How can a small protein cover a largely hydrophobic surface while also satisfying the polar groups scattered across it? The soluble, cytoplasmic CooX-like FeS protein of an ECH-like hydrogenase poses this problem, with aromatic and aliphatic side chains lying among threonines, glutamine and arginines. The starting design, a 70-residue minibinder, meets this surface mainly with three strands and a helix. All structures and binding effects described here are computed, not measured.

Target sequence: MNAYKGKITFNKELCVLCQTCAFVCPAGAINISCVEPHKSYDFIIWHNTCTVCGNCTYFCPTGAIALSNTLAEATPQNEKYTSITANMVEYGECQKCHEPMINVPQTMLQKGFKNVSEELVSLFNLCPKCRRDHTFAKRVL

Starting binder sequence: QYLILPHPDFEKEKFEIMLILKEDEIPNYFKFSSMREILDFMRELKEAEHSYRRLRRVVRKYLRISLRNQ

Folding the sequences together gives this model.
């Protein structure tokens, strides 16, 4: 038996809702579901089901889900490995068409670029359709 | 090395991704037909993340694949 066993953690400030983590989890320990249509979703980790295989951390594009090296903590006898992680993440709104969209977290923008141009910021406030329309309107001259 | 914004469509099973390489800051748009294609793309991005040359090759490859989904 190995002396260490990590846990996975979730930072909603980095999540872009790609859903790859839920898809690649062999144990089905990650659930992503709509709580309210067009308002929010839940991100749930069932730690008692998780085998700590690392697939989710490998595929996460932003590091929102990661491996925690919390070592040597005793598990309560009556609640051994029954802990869950649950987060509700609210949708944003497209600045142009006002349809619900997944927010781009500010911390992710600041990590990705040295200087965030006004044009780039405006792009991240648009839904996927409006982003494409904006980009290709600029290229069609 | 890059910023990726996937946007899976829960209701229409359309898998759209915008990727911006930090080096040129040009948006690249991909349409995939399955989660498997997205996973293949992301695995190759992860393997190439330390080299802009390799990243551009991955982007070019998957832009071609995305065109087949149109």
């Amino acid at each position: 038996m190995n002396a260490y066993k990590g846990k996975i953690t979730f930072n909603k400030e980095l999540c872009v809702l790609c859903q790859t983590c839920a898809f690649v989890c062999p144990a089905g320990a990650i659930n992503i579901s709509c709580v309210e249509p067009h308002k929010s979703y839940d991100f749930i980790i069932w730690h008692n089901t998780c085998t700590v295989c690392g697939n989710c951390t490998y595929f996460c594009p932003t590091g929102a889900i990661a491996l925690s090296n919390t070592l040597a903590e005793a598990t309560p006898q009556n609640e051994k490995y029954t802990s869950i992680t649950a987060n509700m993440v609210e949708y944003g709104e497209c600045q142009k068409c006002h349809e619900p969209m997944i927010n781009v977290p500010q911390t992710m923008l600041q990590k990705g670029f040295k200087n965030v141009s006004e044009e780039l910021v405006s792009l991240f406030n648009l839904c996927p359709k409006c982003r494409r329309d904006h980009t290709f309107a600029k290229r069609v001259l | 090395q890059y910023l990726i914004l996937p946007h899976p469509d829960f209701e229409k099973e359309k898998f759209e991704i915008m990727l911006i390489l930090k080096e040129d800051e040009i948006p690249n748009y991909f349409k995939f037909s399955s989660m498997r294609e997205i996973l293949d793309f992301m695995r190759e991005l992860k393997e190439a993340e330390h080299s802009y040359r390799r990243l551009r090759r991955v982007v070019r490859k998957y832009l071609r694949i995305s065109l087949r989904n149109q």

The first step, M18T, replaces a methionine in the binder's second strand that rests against target L123, F124 and R131. It is predicted to be helpful and is carried forward. Threonine gives up L123, keeps F124 and forms a hydrogen bond to R131, suggesting that a small hydroxyl-bearing residue suits this border between nonpolar and charged surface.

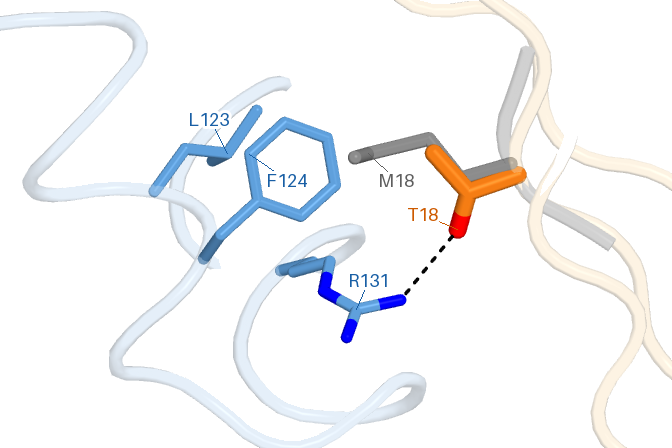
M18T is shown with the old side chain in gray, the new one in orange, and target L123, F124 and R131 in blue. In every panel, a dashed line is a polar contact in that particular model; some don't hold up in repeat predictions, and the text doesn't count them.

E23P changes a loop glutamate that has no stable contact with the target. The variant scores about level with the best design so far and is set aside. Proline reaches target F113, but binder K22 loses its contacts with target G112 and F113, including a hydrogen bond to the G112 backbone, so gain and loss may cancel.

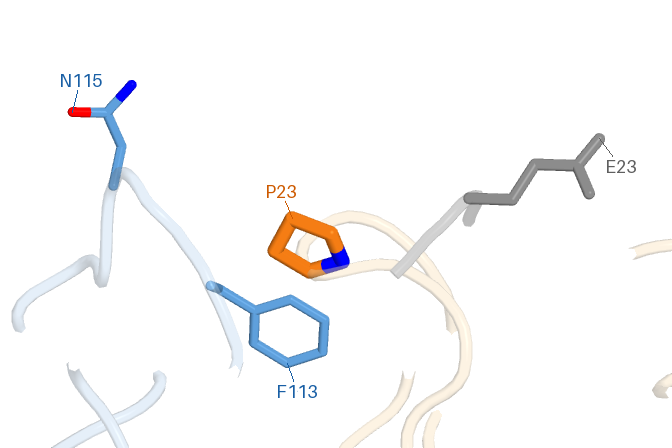
E23P is shown near target F113 and N115, with the old binder superimposed on the new pose.

In the first strand, L5V shortens a leucine that lies against target V16, V104 and F124. The substitution is predicted to be harmful, and leucine stays. Valine gains target M108 but loses V16, while binder L3 loses target F124. The shorter side chain probably cannot span the whole patch.

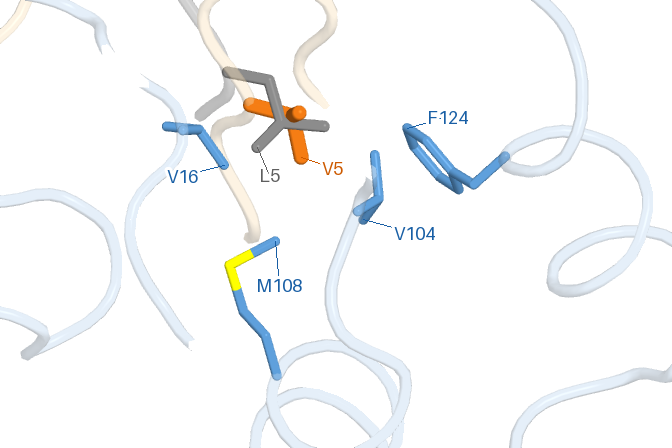
L5V is shown with target V16, V104, M108 and F124.

The next step combines P8S, F15K and T18M. Binder P8 touches target C18 and Q19, binder F15 has no steady partner, and binder T18 engages target F124 and R131. The variant scores far below the best design so far and is discarded. It cannot be placed reliably on the target, so contacts cannot explain the loss, and no single substitution can be blamed.

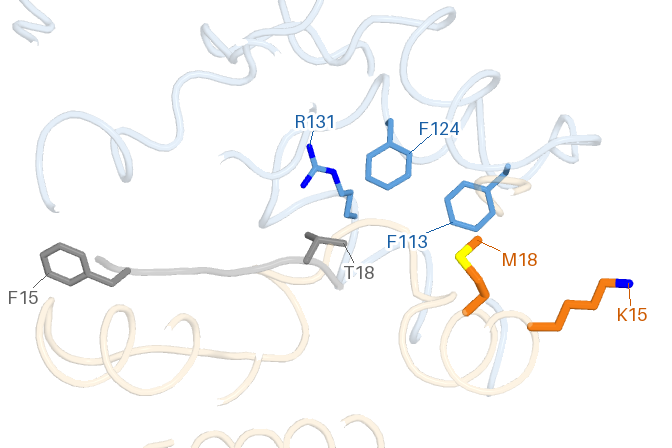
T18M and F15K are shown with target F113, F124 and R131, the variant being superimposed on the earlier design's pose.

H7L, F10Q and R43F together alter binder residues that touch target P128, Q19 and F59, respectively, from the first strand, a loop and the first helix. The combination is predicted to be severely damaging and is dropped. The modelled complex is again too uncertain to interpret, and the three effects cannot be separated.

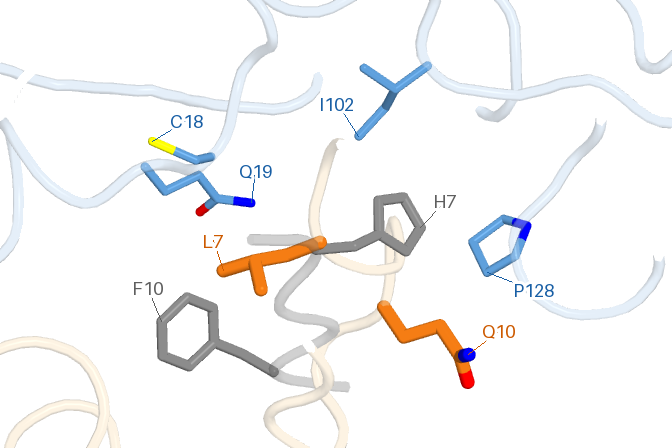
H7L and F10Q are shown with target C18, Q19, I102 and P128.

P8V replaces the first-strand proline lying against target C18 and Q19. It is predicted to be advantageous and joins M18T in the best design so far. Valine keeps the C18 contact, and its backbone forms a hydrogen bond to Q19. Proline lacks a backbone NH, so restoring one may contribute, as may new contacts of binder F10 with target F23 and binder M42 with target P61.

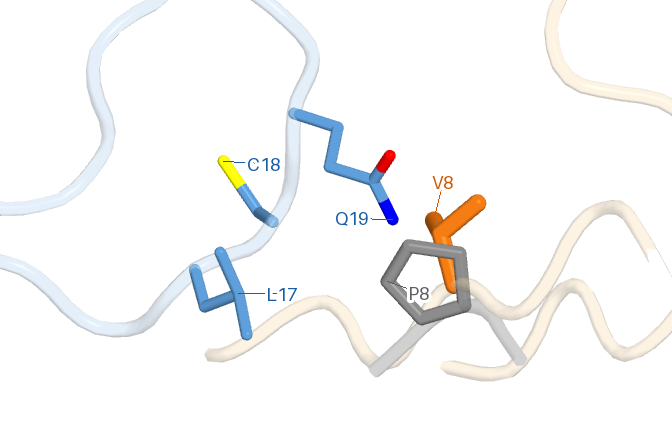
P8V is shown beside target L17, C18 and Q19.

S51N alters a loop serine with no lasting target contact. The substitution is predicted to be harmless, with no clear benefit, and is not kept. Asparagine finds no partner either, as might be expected away from the interface.

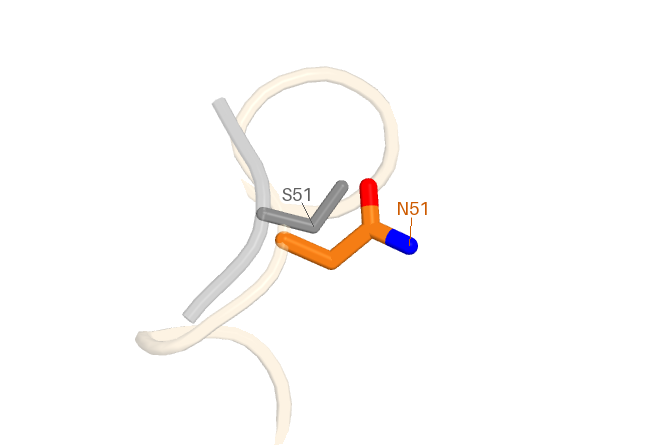
S51N is shown with no target residue close enough to be drawn.

E25K reverses the charge of a loop residue that touches target L120. The result scores about the same as the best design so far, which stays unchanged. Lysine leans on target F113 instead, and this exchange of one nonpolar neighbour for another suggests that charge matters little here.

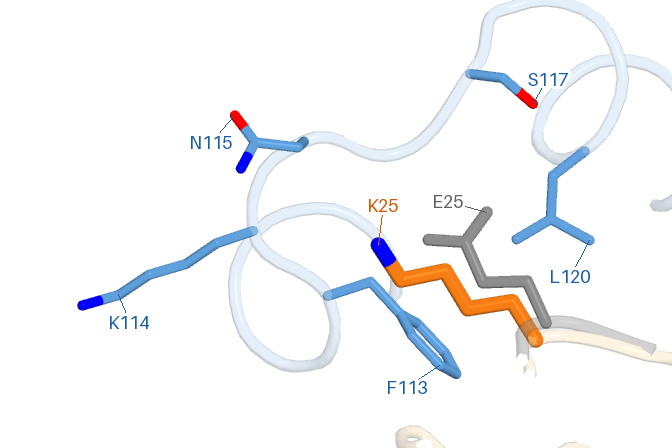
E25K is shown with target F113, K114, N115, S117 and L120.

In the first helix, M35Y puts an aromatic ring in place of a methionine that contacts target Q19, T20 and F23. It is predicted to be very harmful, and methionine is retained. Tyrosine hydrogen-bonds to both the backbone and side chain of target T20, but loses Q19, and binder L39 loses its own contact with T20. The rigid ring may disturb packing more than its hydrogen bonds can repay.

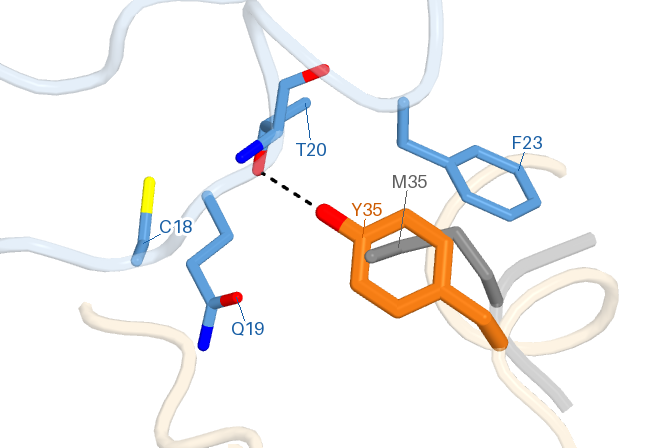
M35Y is shown with target C18, Q19, T20 and F23.

P6V replaces a first-strand proline that touches target C18 and P61. This variant scores below the best design so far and is not adopted. Valine holds only C18, and binder M35 loses target T20. The proline ring probably bridges its two neighbours in a way that valine cannot.

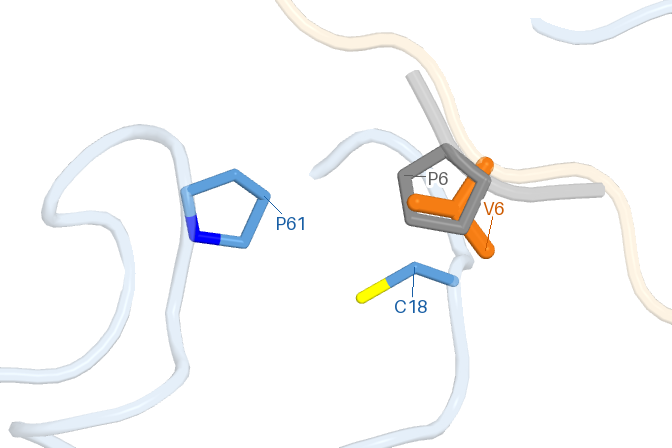
P6V is shown with target C18 and P61.

Y29M removes a third-strand tyrosine that lies against target R131, R132 and T135 and hydrogen-bonds to T135 and the R131 backbone. The change is predicted to be damaging, so tyrosine remains. Methionine touches the same residues but makes neither hydrogen bond, which points to those bonds as the likely source of tyrosine's advantage.

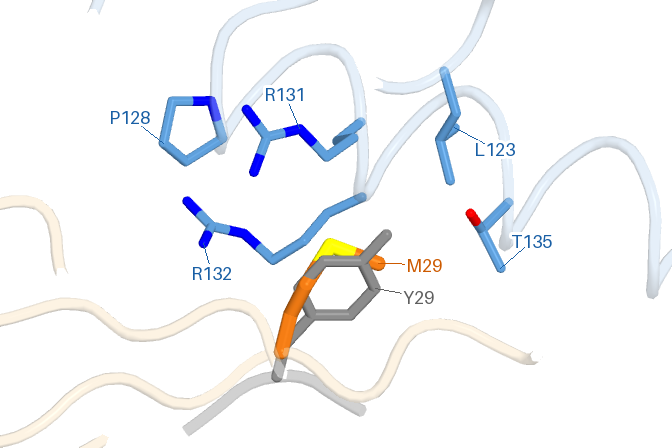
Y29M is shown with target L123, P128, R131, R132 and T135.

L5I returns to the binder leucine that spans target V16, V104 and F124. It is predicted to be tolerated, without clear gain, and is not carried forward. Isoleucine preserves these contacts and adds target M108. Since valine also branches at the β-carbon, its poorer result probably reflects short reach rather than branching.

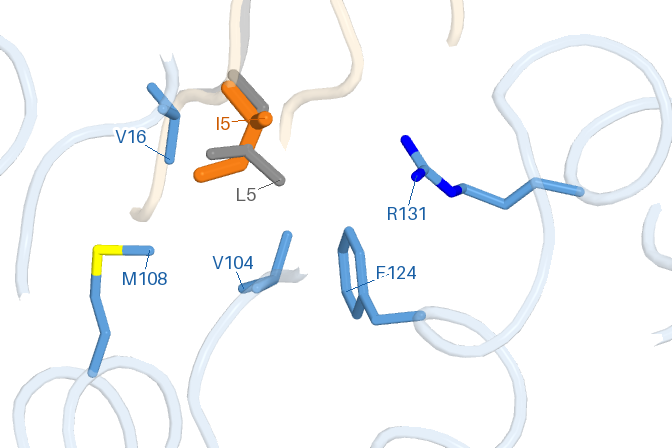
L5I is shown with target V16, V104, M108, F124 and R131.

F10W enlarges a loop residue that now contacts target Q19 and F23. The variant scores roughly even with the best design so far, and phenylalanine is kept. Tryptophan stays against F23 and trades packing with Q19 for a hydrogen bond, apparently an exchange of similar worth.

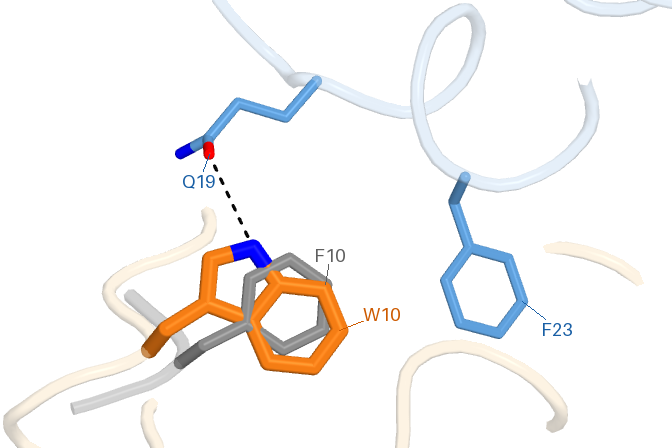
F10W is shown beside target Q19 and F23.

E23P is then tried in the design carrying P8V, where the loop glutamate still lacks a steady partner. It scores above the best design so far and is adopted. Proline again takes over target F113 from binder K22, and binder I26 gains target R139. This time no hydrogen bond to target G112 is forfeited, which may explain why the same substitution fares differently in a different background.

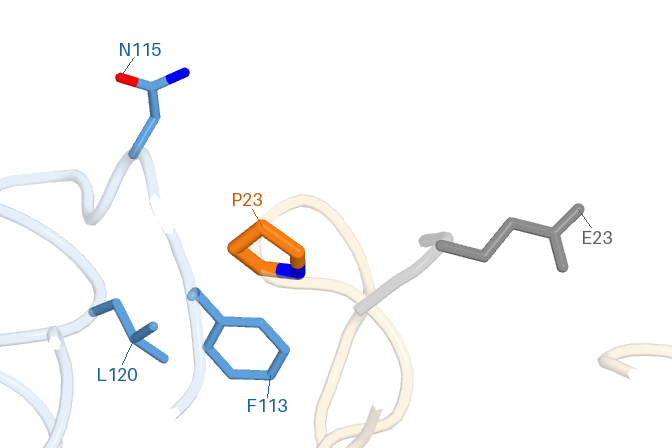
E23P is shown near target F113, N115 and L120, with the old binder superimposed on the new pose.

Another step groups L21Y, I38Y and L39V. The binder's loop residue L21 only grazes target F113, and its helical I38 only grazes target T20, whereas its L39 sits against target T20, F23, V24 and F59. The set is predicted to be strongly damaging and is rejected. Both tyrosines remain marginal to the interface, valine loses T20 and F59, and binder V8 loses its hydrogen bond to target Q19. Thinner packing may outweigh a new salt bridge between binder E16 and target R132, although no substitution is tested alone.

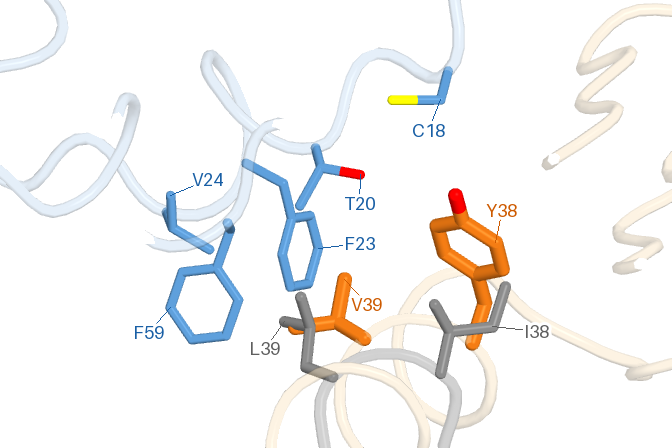
L39V and I38Y are shown with target C18, T20, F23, V24 and F59.

L3V, I38R and V58I are also made together. Binder L3, in the first strand, touches target F113, binder I38 brushes target T20, and binder V58, in the second helix, has no stable target contact. The combination is predicted to be helpful and is retained. Valine nestles among target M108, L109, G112 and F113, arginine hydrogen-bonds to target T20 and the C18 backbone, and isoleucine finds no partner. Binder E16 forms a salt bridge with target R132, while binder V8 trades its hydrogen bond to target Q19 for packing. Broader nonpolar contact and the new polar bonds plausibly both contribute, but the credit cannot be divided.

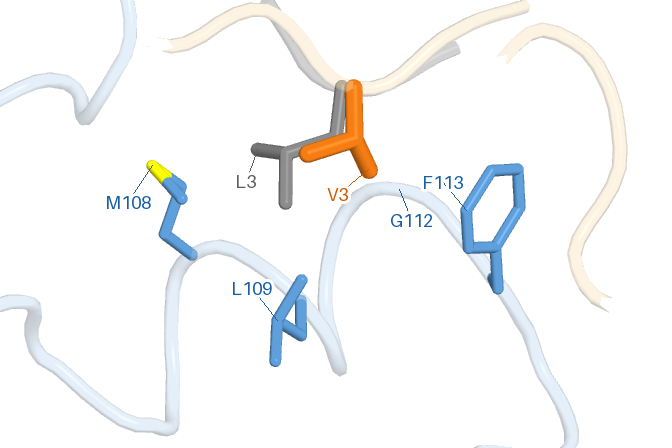
L3V is shown with target M108, L109, G112 and F113.

The best design overall carries L3V, P8V, M18T, E23P, I38R and V58I. It scores far above the starting design, and its interface is predicted with confidence.

Final binder sequence: QYVILPHVDFEKEKFEITLILKPDEIPNYFKFSSMRERLDFMRELKEAEHSYRRLRRIVRKYLRISLRNQ

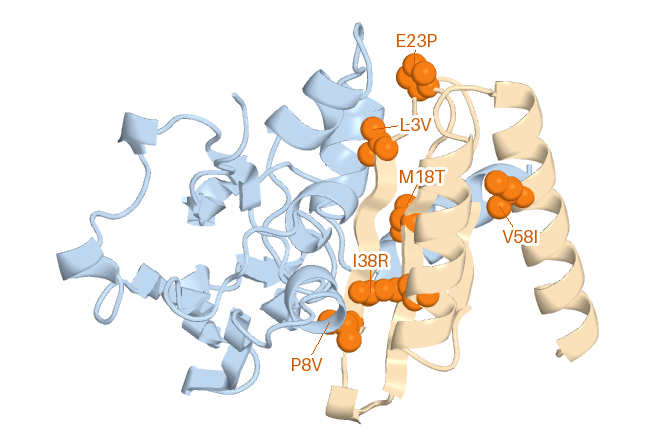
The whole final complex is shown with the target in pale blue, the binder in pale orange, and the side chains that differ from the start as orange spheres.

The predictions favor a binder whose strands and adjoining loop cover the target's hydrophobic surface with well-fitted nonpolar residues. These are leucine or isoleucine at position 5, reaching from target V16 to F124, proline at 6, valine at 8, and binder V3, I20 and P23 around target F113. On the first helix, they favor flexible methionine at 35, with binder L39 and M42 covering the patch formed by target T20, F23, V24 and F59.

Polar groups are favored where they find a partner while leaving this packing largely intact: threonine at 18 for target R131, tyrosine at 29 for target R131 and T135, and perhaps arginine at 38 for target C18 and T20, though it and binder V3 are supported only as part of a group. Binder positions 10, 25 and 51 appear to accept the alternatives tried. The predictions argue against shortening position 5, replacing proline 6 with valine, removing the hydrogen bonds at 29 or placing tyrosine at 35, and, less certainly, against shortening position 39.